# Mutating a minibinder against a Micrococcales general stress protein

Our target was the general stress protein FMN-binding split barrel domain-containing protein from Micrococcales.

Target sequence: MTDTHHELPHAGSDEVEKVRELVKDERIAMLTTVAEDGSLVSRPMGVQAVDFDGDLWFFAAADSHKVAEIARDSAANAAFSGTSSWVSLSGRATLVHDPDKIRELWNAVADAWFPDGPDTPGVVLIRLHAESAEYWDSPGGRVATLFSLVKAKVTGRPYEGGENETVEL

Starting binder: SKEKEKEKEEEAAIAHVMVLQLIDDNGGDQRILAEYERRLAAAPDATARFAVSADFLRFFDERRRAR

The predicted pose of the binder on its target:
Amino acid sequence: MTDTHHELPHAGSDEVEKVRELVKDERIAMLTTVAEDGSLVSRPMGVQAVDFDGDLWFFAAADSHKVAEIARDSAANAAFSGTSSWVSLSGRATLVHDPDKIRELWNAVADAWFPDGPDTPGVVLIRLHAESAEYWDSPGGRVATLFSLVKAKVTGRPYEGGENETVEL
Amino acid sequence: SKEKEKEKEEEAAIAHVMVLQLIDDNGGDQRILAEYERRLAAAPDATARFAVSADFLRFFDERRRAR
Repeated sequence: MTDTHHELPHAGSDEVEKVRELVKDERIAMLTTVAEDGSLVSRPMGVQAVDFDGDLWFFAAADSHKVAEIARDSAANAAFSGTSSWVSLSGRATLVHDPDKIRELWNAVADAWFPDGPDTPGVVLIRLHAESAEYWDSPGGRVATLFSLVKAKVTGRPYEGGENETVEL
Repeated sequence: SKEKEKEKEEEAAIAHVMVLQLIDDNGGDQRILAEYERRLAAAPDATARFAVSADFLRFFDERRRAR
């Protein structure tokens, strides 16, 4: 079954839009993968500048350690730390060799890395398909220790009288 | 313009991160890391930092092809 990663699942539009807003200007995420020994390993990765639709995209060399980790265990997380907001996206990472997608996302950094262009052998995309999202957002005040943090969690059915923000990514 | 300056800062930051990942993926060679950091420290602006990072990205691409 092909995942329609251009559309977010049955999440409320406010939560999904909030995640999109919080990550739209973020260009670097800490990507966490599962190492061969089962430990979690994180590194900063350049995030491709596309509107968040449930997926994040990263260029990688096919022979890198992180690619081997993803091929063995697709569990992954991407975390963003901004000035006043924090986002954690958990889900599954897959490797994408689609030349049309590679060309779509091609940019100046990719061109510097692979000067023969998007058809260079050994270029791969990492697609993180987010299955859950958590975020914390300070509502615009100056830092004085009085921030309101908003936490939204991707969960099952809304409960009456509680949080009814639900995002299924 | 301001937009062009912001874009150069973003490109430099992303390229820098990618070089660090390539060094780590290729054994964490401390001599390569030290040379890279020395050249970055001498770079006066984002355009120069991007150029340093791009040189190292190309260096690793050439090594990959030689295998």

Every structure and binding outcome here was predicted by computation, and none was measured.

## 1. Q21N/R65K

Let's begin with Q21N/R65K, which gave a large predicted gain and became the parent sequence. On the binder's first helix, Gln21 had rested against target Arg43. The shorter Asn21 hydrogen-bonded to the target's Lys66 and Pro44 backbone. On the third helix, Lys65 kept arginine's salt bridge to target Asp116. The new hydrogen bonds were the likelier cause, although neither mutation was tested alone.

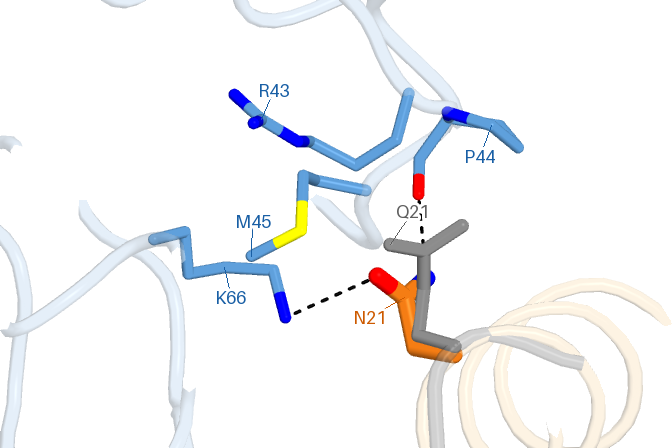
Here is Q21N beside target Arg43, Pro44 and Lys66, with the old side chain gray, the new one orange and the target's residues blue. These views use one predicted model apiece and draw its polar contacts as dashes; the text follows the consensus of the predictions, so the two can differ.

## 2. H16L/M18Q

The mutant H16L/M18Q ranked worse than the parent sequence. Neither side chain at binder position 16 made steady contact. Met18 had touched target Val109 and Trp113, whereas the polar Gln18 kept only Trp113, and binder Asn21 lost its bond to target Lys66. Either mutation could have been responsible.

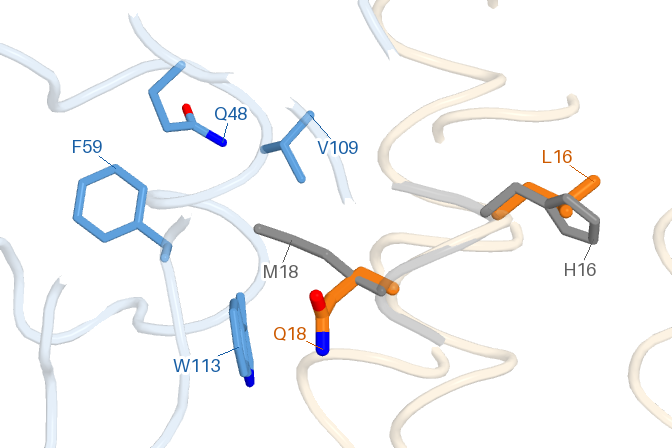
H16L/M18Q is shown with target Val109 and Trp113.

## 3. M18Q/L57F

With M18Q/L57F, predicted affinity was higher, and both mutations were carried forward. Gln18 again touched only target Trp113. On the third helix, Phe57 met target Ala112 and Trp113 as leucine had, perhaps covering that nonpolar surface better with its broad ring. Binder Asp25 also gained a hydrogen bond to target His65.

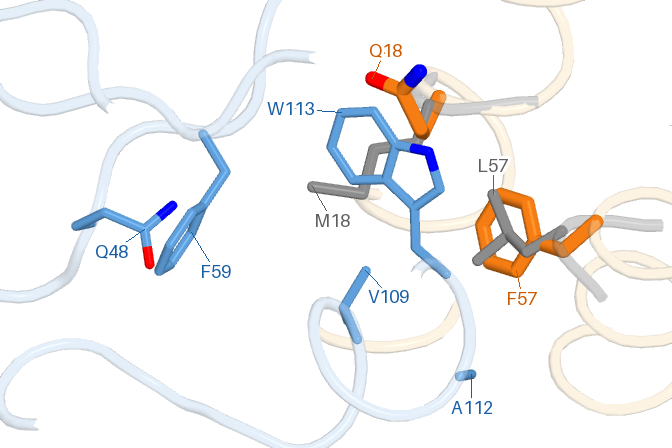
M18Q/L57F appears with target Val109, Ala112 and Trp113.

## 4. E10F/F57R

E10F/F57R brought a large predicted loss. Phe10 still lay against target Arg27 but could not form glutamate's salt bridge. Arg57 hydrogen-bonded to the target's Trp113 backbone, yet left Ala112 and brought a charge to a nonpolar patch. Both changes plausibly hurt.

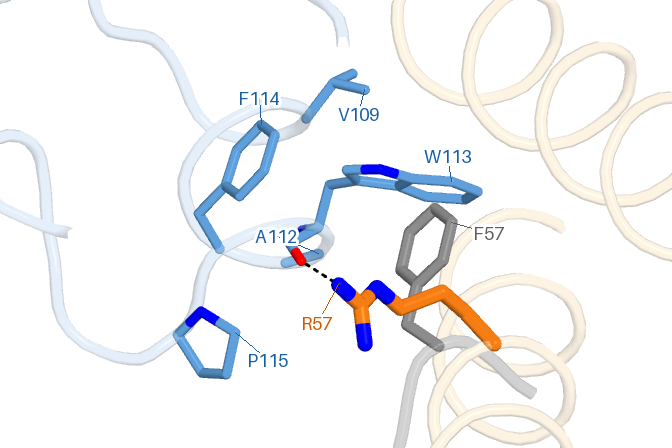
Here we see F57R with target Ala112, Trp113 and Phe114.

## 5. E10R/F57L

Next, E10R/F57L ranked lower than the parent sequence. Arg10 put a positive charge near target Arg27, where there had been a salt bridge. Leu57 kept target Ala112 and Trp113 as partners. Repulsion, the smaller side chain, or both may have cost this mutant.

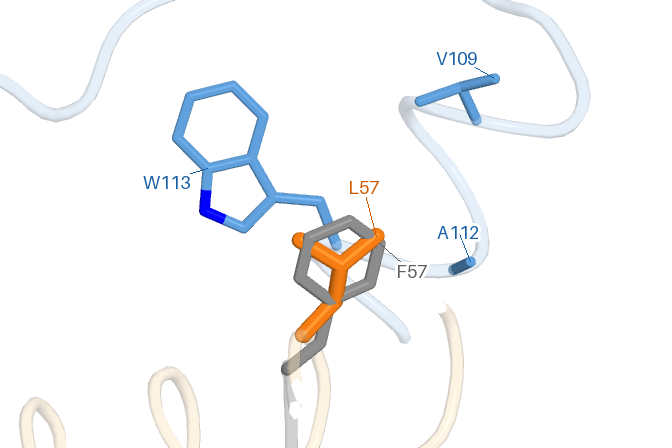
F57L is drawn with target Val109, Ala112 and Trp113.

## 6. F50H

The single mutation F50H ranked far worse. Phe50, on the binder's third helix, had packed against target Val109 and Ala112, and histidine only grazed them. A smaller, more polar ring apparently suited this hydrophobic face of the target helix poorly.

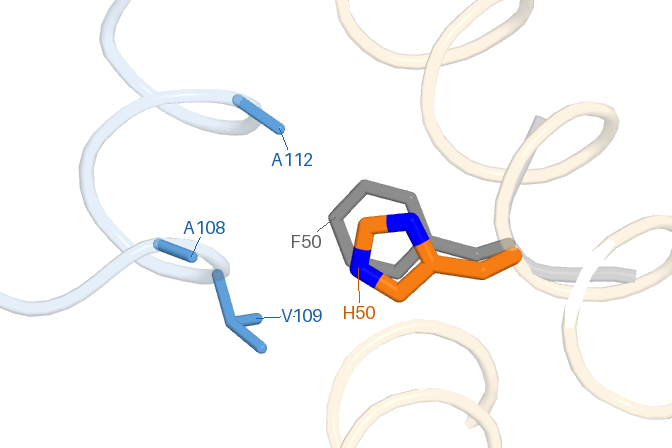
This is F50H beside target Ala108, Val109 and Ala112.

## 7. K6R/F57M

Predicted affinity was lower for K6R/F57M. Binder Lys6 had formed a salt bridge with the target's Asp25, while Arg6 found no steady partner. Met57 still reached target Ala112 and Trp113, though a flexible chain may have replaced the ring imperfectly. The two effects could not be separated.

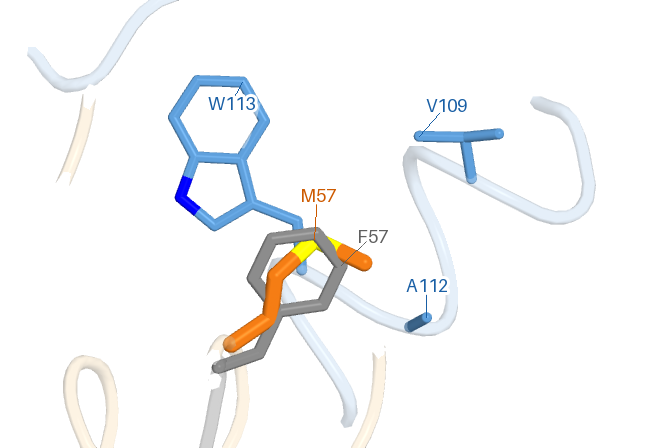
F57M is shown alongside target Ala112 and Trp113.

## 8. D25Q

D25Q produced a predicted loss. The binder's own Asp25 had touched target Ser64, hydrogen-bonded to His65 and formed a salt bridge with Lys66. The longer, neutral glutamine merely brushed Ser64, suggesting that this polar site favored a short, negatively charged side chain.

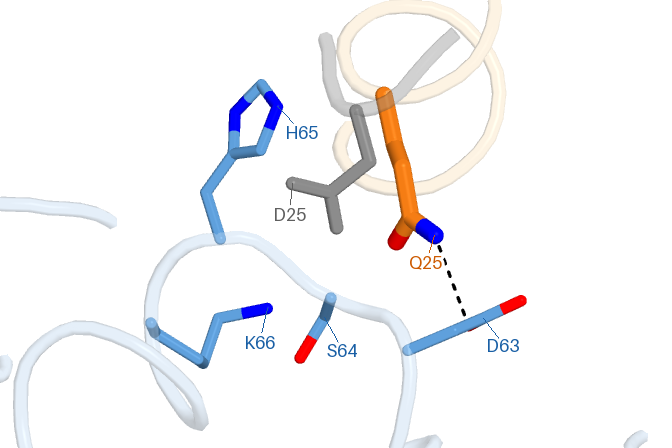
Here is D25Q with target Ser64, His65 and Lys66.

## 9. V17W

The V17W mutant ranked worse. In the binder's first helix, Val17 had nestled against target Ile28, Pro44 and Met45. Tryptophan, for all its extra surface, kept only Pro44, so it was probably too bulky to settle in the same place.

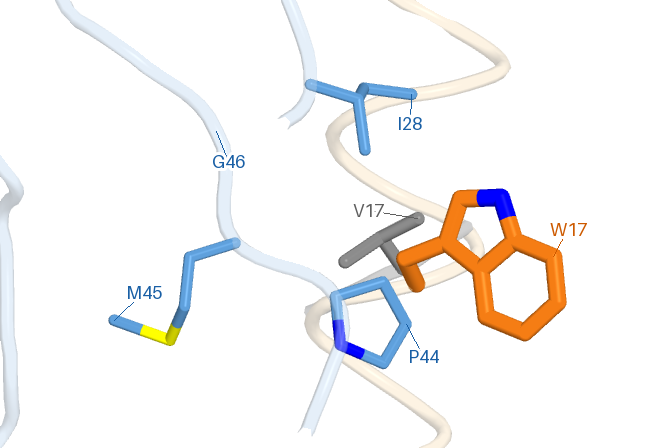
V17W appears beside target Ile28, Pro44 and Met45.

## 10. E7K

E7K ranked higher and joined the parent sequence. Neither glutamate nor lysine at this first-helix position contacted the target steadily, so direct contacts did not explain the gain. Elsewhere, binder Gln18 gained a hydrogen bond to the target's Gly46 backbone, and binder Asp61 met target Pro115, close to the like-charged Asp116. Binder Lys6 lost its salt bridge.

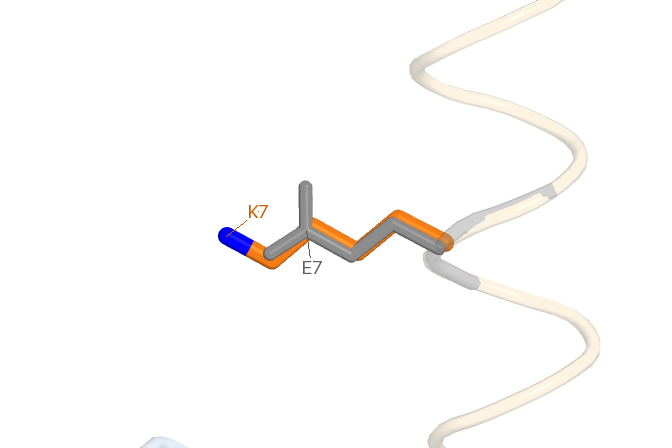
E7K is shown with no target residue near enough to draw.

## 11. Q18M/T47E

For Q18M/T47E, predicted affinity was far lower than for the new parent sequence. Methionine regained target Val109 but could not make glutamine's hydrogen bond to Gly46. Binder position 47 had no steady contact before or after, although Glu47 could have acted indirectly through the third helix.

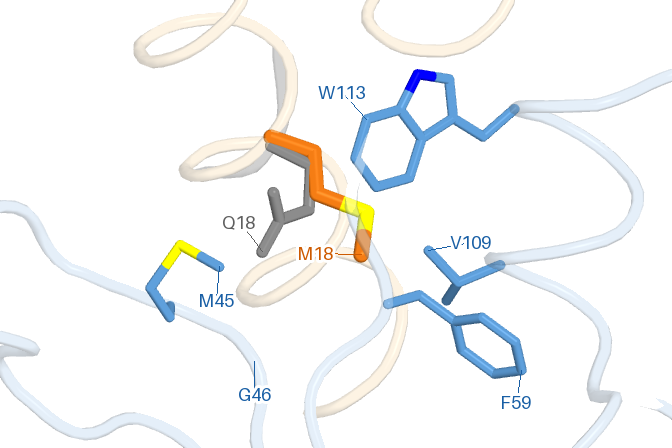
We see Q18M with target Gly46, Val109 and Trp113.

## 12. F57L/D61Y

F57L/D61Y ranked lower. Tyr61 spread across target Phe114, Pro115, Asp116 and Thr120, hydrogen-bonding to Asp116, and Leu57 kept the ring's partners. However, binder Gln18, Asn21 and Asp25 each lost a hydrogen bond, so added contact on one helix came with losses on the other.

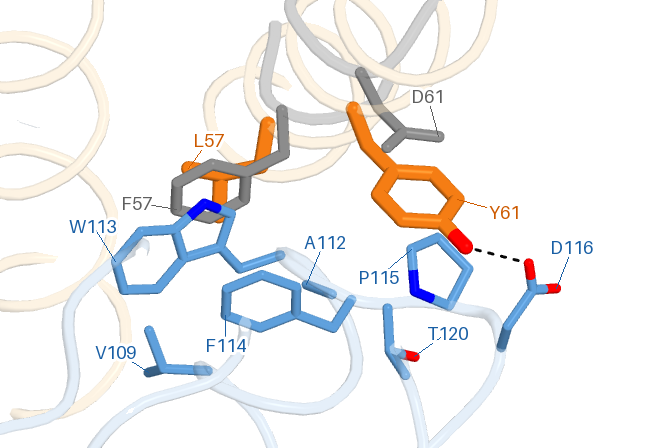
F57L/D61Y is drawn with target Trp113, Pro115, Asp116 and Thr120.

## 13. F57L

On its own, F57L gave a predicted loss. Leucine still touched target Ala112 and Trp113, but the same first-helix hydrogen bonds disappeared. This mutant isolated the preference for phenylalanine, whose ring may have helped seat the whole binder.

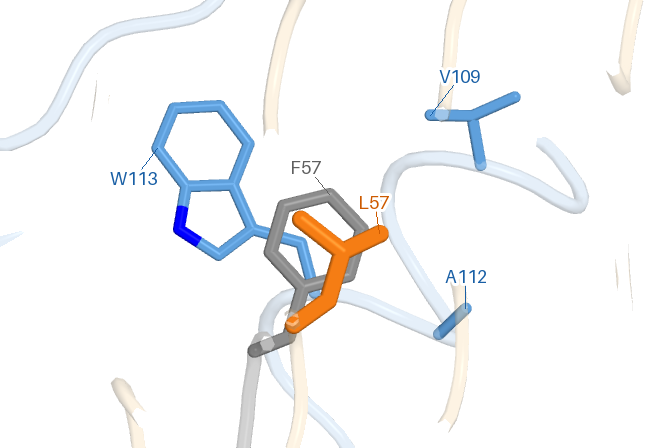
Here is F57L next to target Ala112 and Trp113.

## 14. E11V/A15Q

E11V/A15Q ranked far worse. Val11 touched target Val109 as glutamate had, and binder position 15 traded a glancing contact with Val109 for one with Ala112. These local changes explained little. Farther away, binder Gln18 and Asp25 lost hydrogen bonds and Phe50 left target Val109, suggesting a shifted fit.

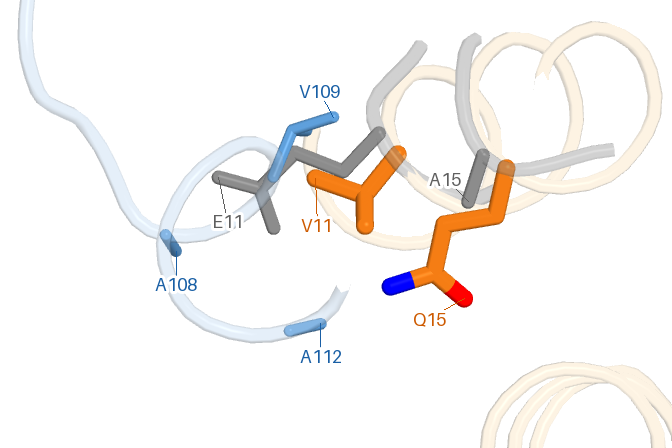
E11V/A15Q appears with target Ala108, Val109 and Ala112.

## 15. Q18M/L22S

Predicted affinity was lower with Q18M/L22S. Met18 kept target Trp113 but lacked the bond to Gly46. Ser22 only skimmed Trp113, where leucine had made no steady contact, and binder Asp25 lost its bonds to target His65. This again hinted at a role for the Gln18 amide, without isolating it.

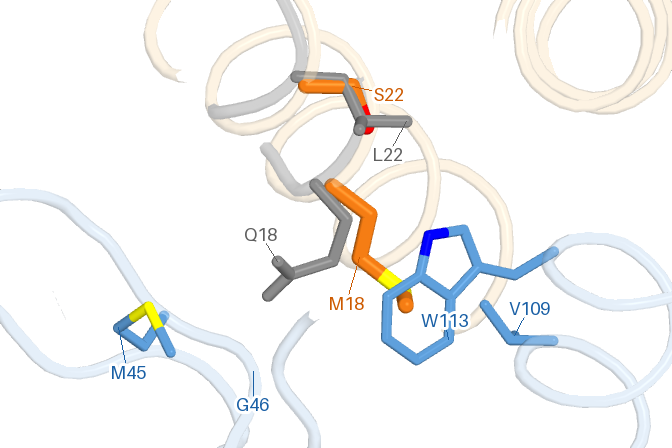
This is Q18M/L22S with target Gly46 and Trp113.

## 16. E11Y/L22A

E11Y/L22A led to a large predicted loss. Tyr11 reached target Ala108 as well as Val109, and binder position 22 remained without a steady partner. Binder Asp25 lost a hydrogen bond to target His65, but the contacts did not readily explain so large a drop.

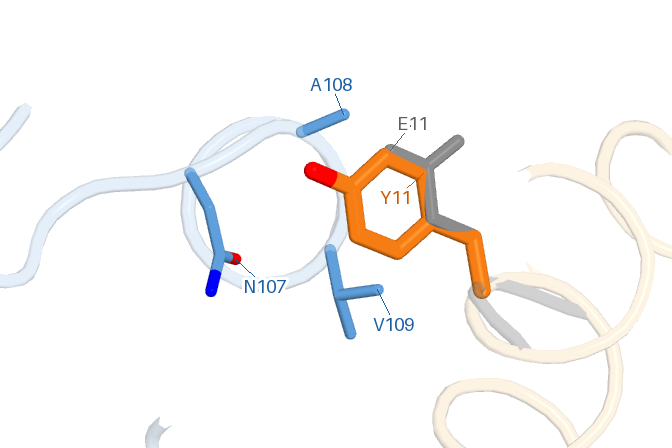
E11Y is shown beside target Asn107, Ala108 and Val109.

## 17. F57Y/D61I

The mutant F57Y/D61I ranked far lower. Tyr57 kept target Trp113 but lost Ala112, perhaps because its hydroxyl was hard to accommodate. Ile61 gave up aspartate's contact with target Pro115, and the hydrogen bonds to target Gly46 and His65 also vanished. Neither mutation could be blamed alone.

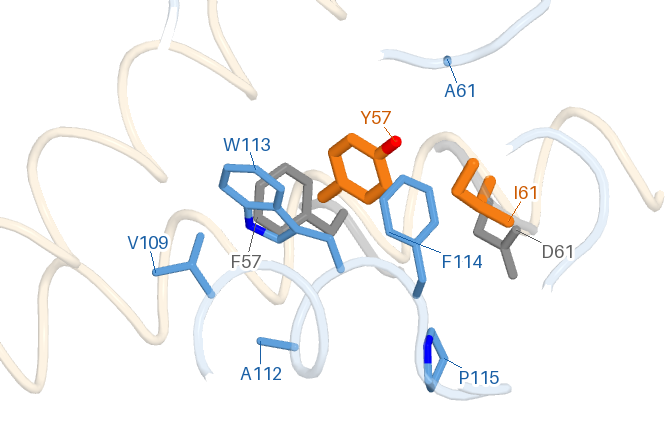
We see F57Y/D61I with target Ala112, Trp113 and Pro115.

## 18. V17F/L22Y

With V17F/L22Y, predicted affinity was far lower. Phe17 touched target Ile28 and Pro44 just as valine had, and Tyr22 found no steady partner. Binder Glu10 lost its salt bridge to target Arg27, binder Ile14 left that arginine, and the bond to target Gly46 broke. The added bulk may have displaced the first helix.

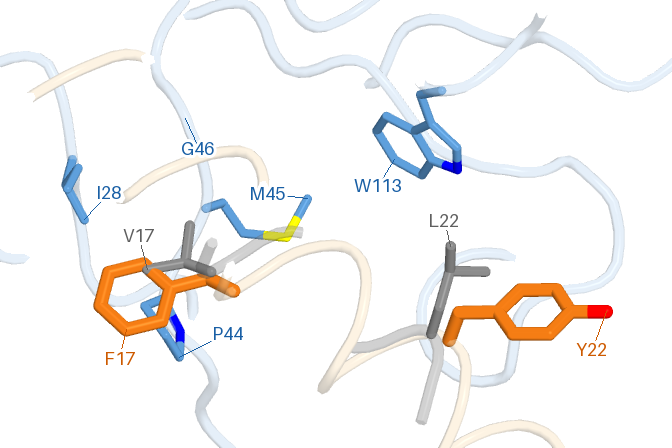
V17F/L22Y is drawn with target Ile28, Pro44 and Trp113.

## What the predictions favored

The best design was mutant 10, carrying E7K/M18Q/Q21N/L57F/R65K, and it ranked far better than the starting binder.

Final sequence: SKEKEKKKEEEAAIAHVQVLNLIDDNGGDQRILAEYERRLAAAPDATARFAVSADFFRFFDERRKAR

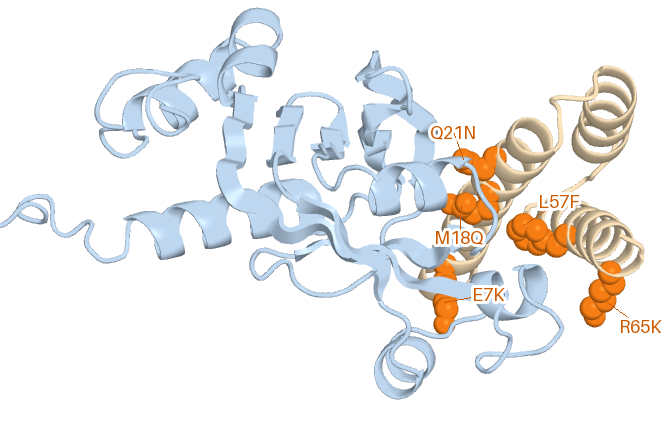
The whole final complex is shown with the target pale blue, the binder pale orange and the side chains that differ from the start as orange spheres.

So what did this target want? Along the binder's first helix, the predictions favored well-placed polar groups: Glu10 for target Arg27, Gln18 for the target's Gly46 backbone, Asn21 for target Pro44 and Lys66, and Asp25 for target His65 and Lys66. Of these, only binder Asp25 was tested alone. Between them, binder Ile14 and the compact Val17 supplied nonpolar packing, while Lys7 was preferred without any steady contact.

On the third helix, the predictions favored phenylalanines at positions 50 and 57, covering target Val109, Ala112 and Trp113, and the best design kept a positive charge at binder position 65 opposite target Asp116. They argued against polar replacements for those rings, leucine at binder position 57, bulky aromatics at 17 and removing the acid at 25. On the weaker evidence of paired mutations, they also favored leaving binder Glu10 and Glu11 in place.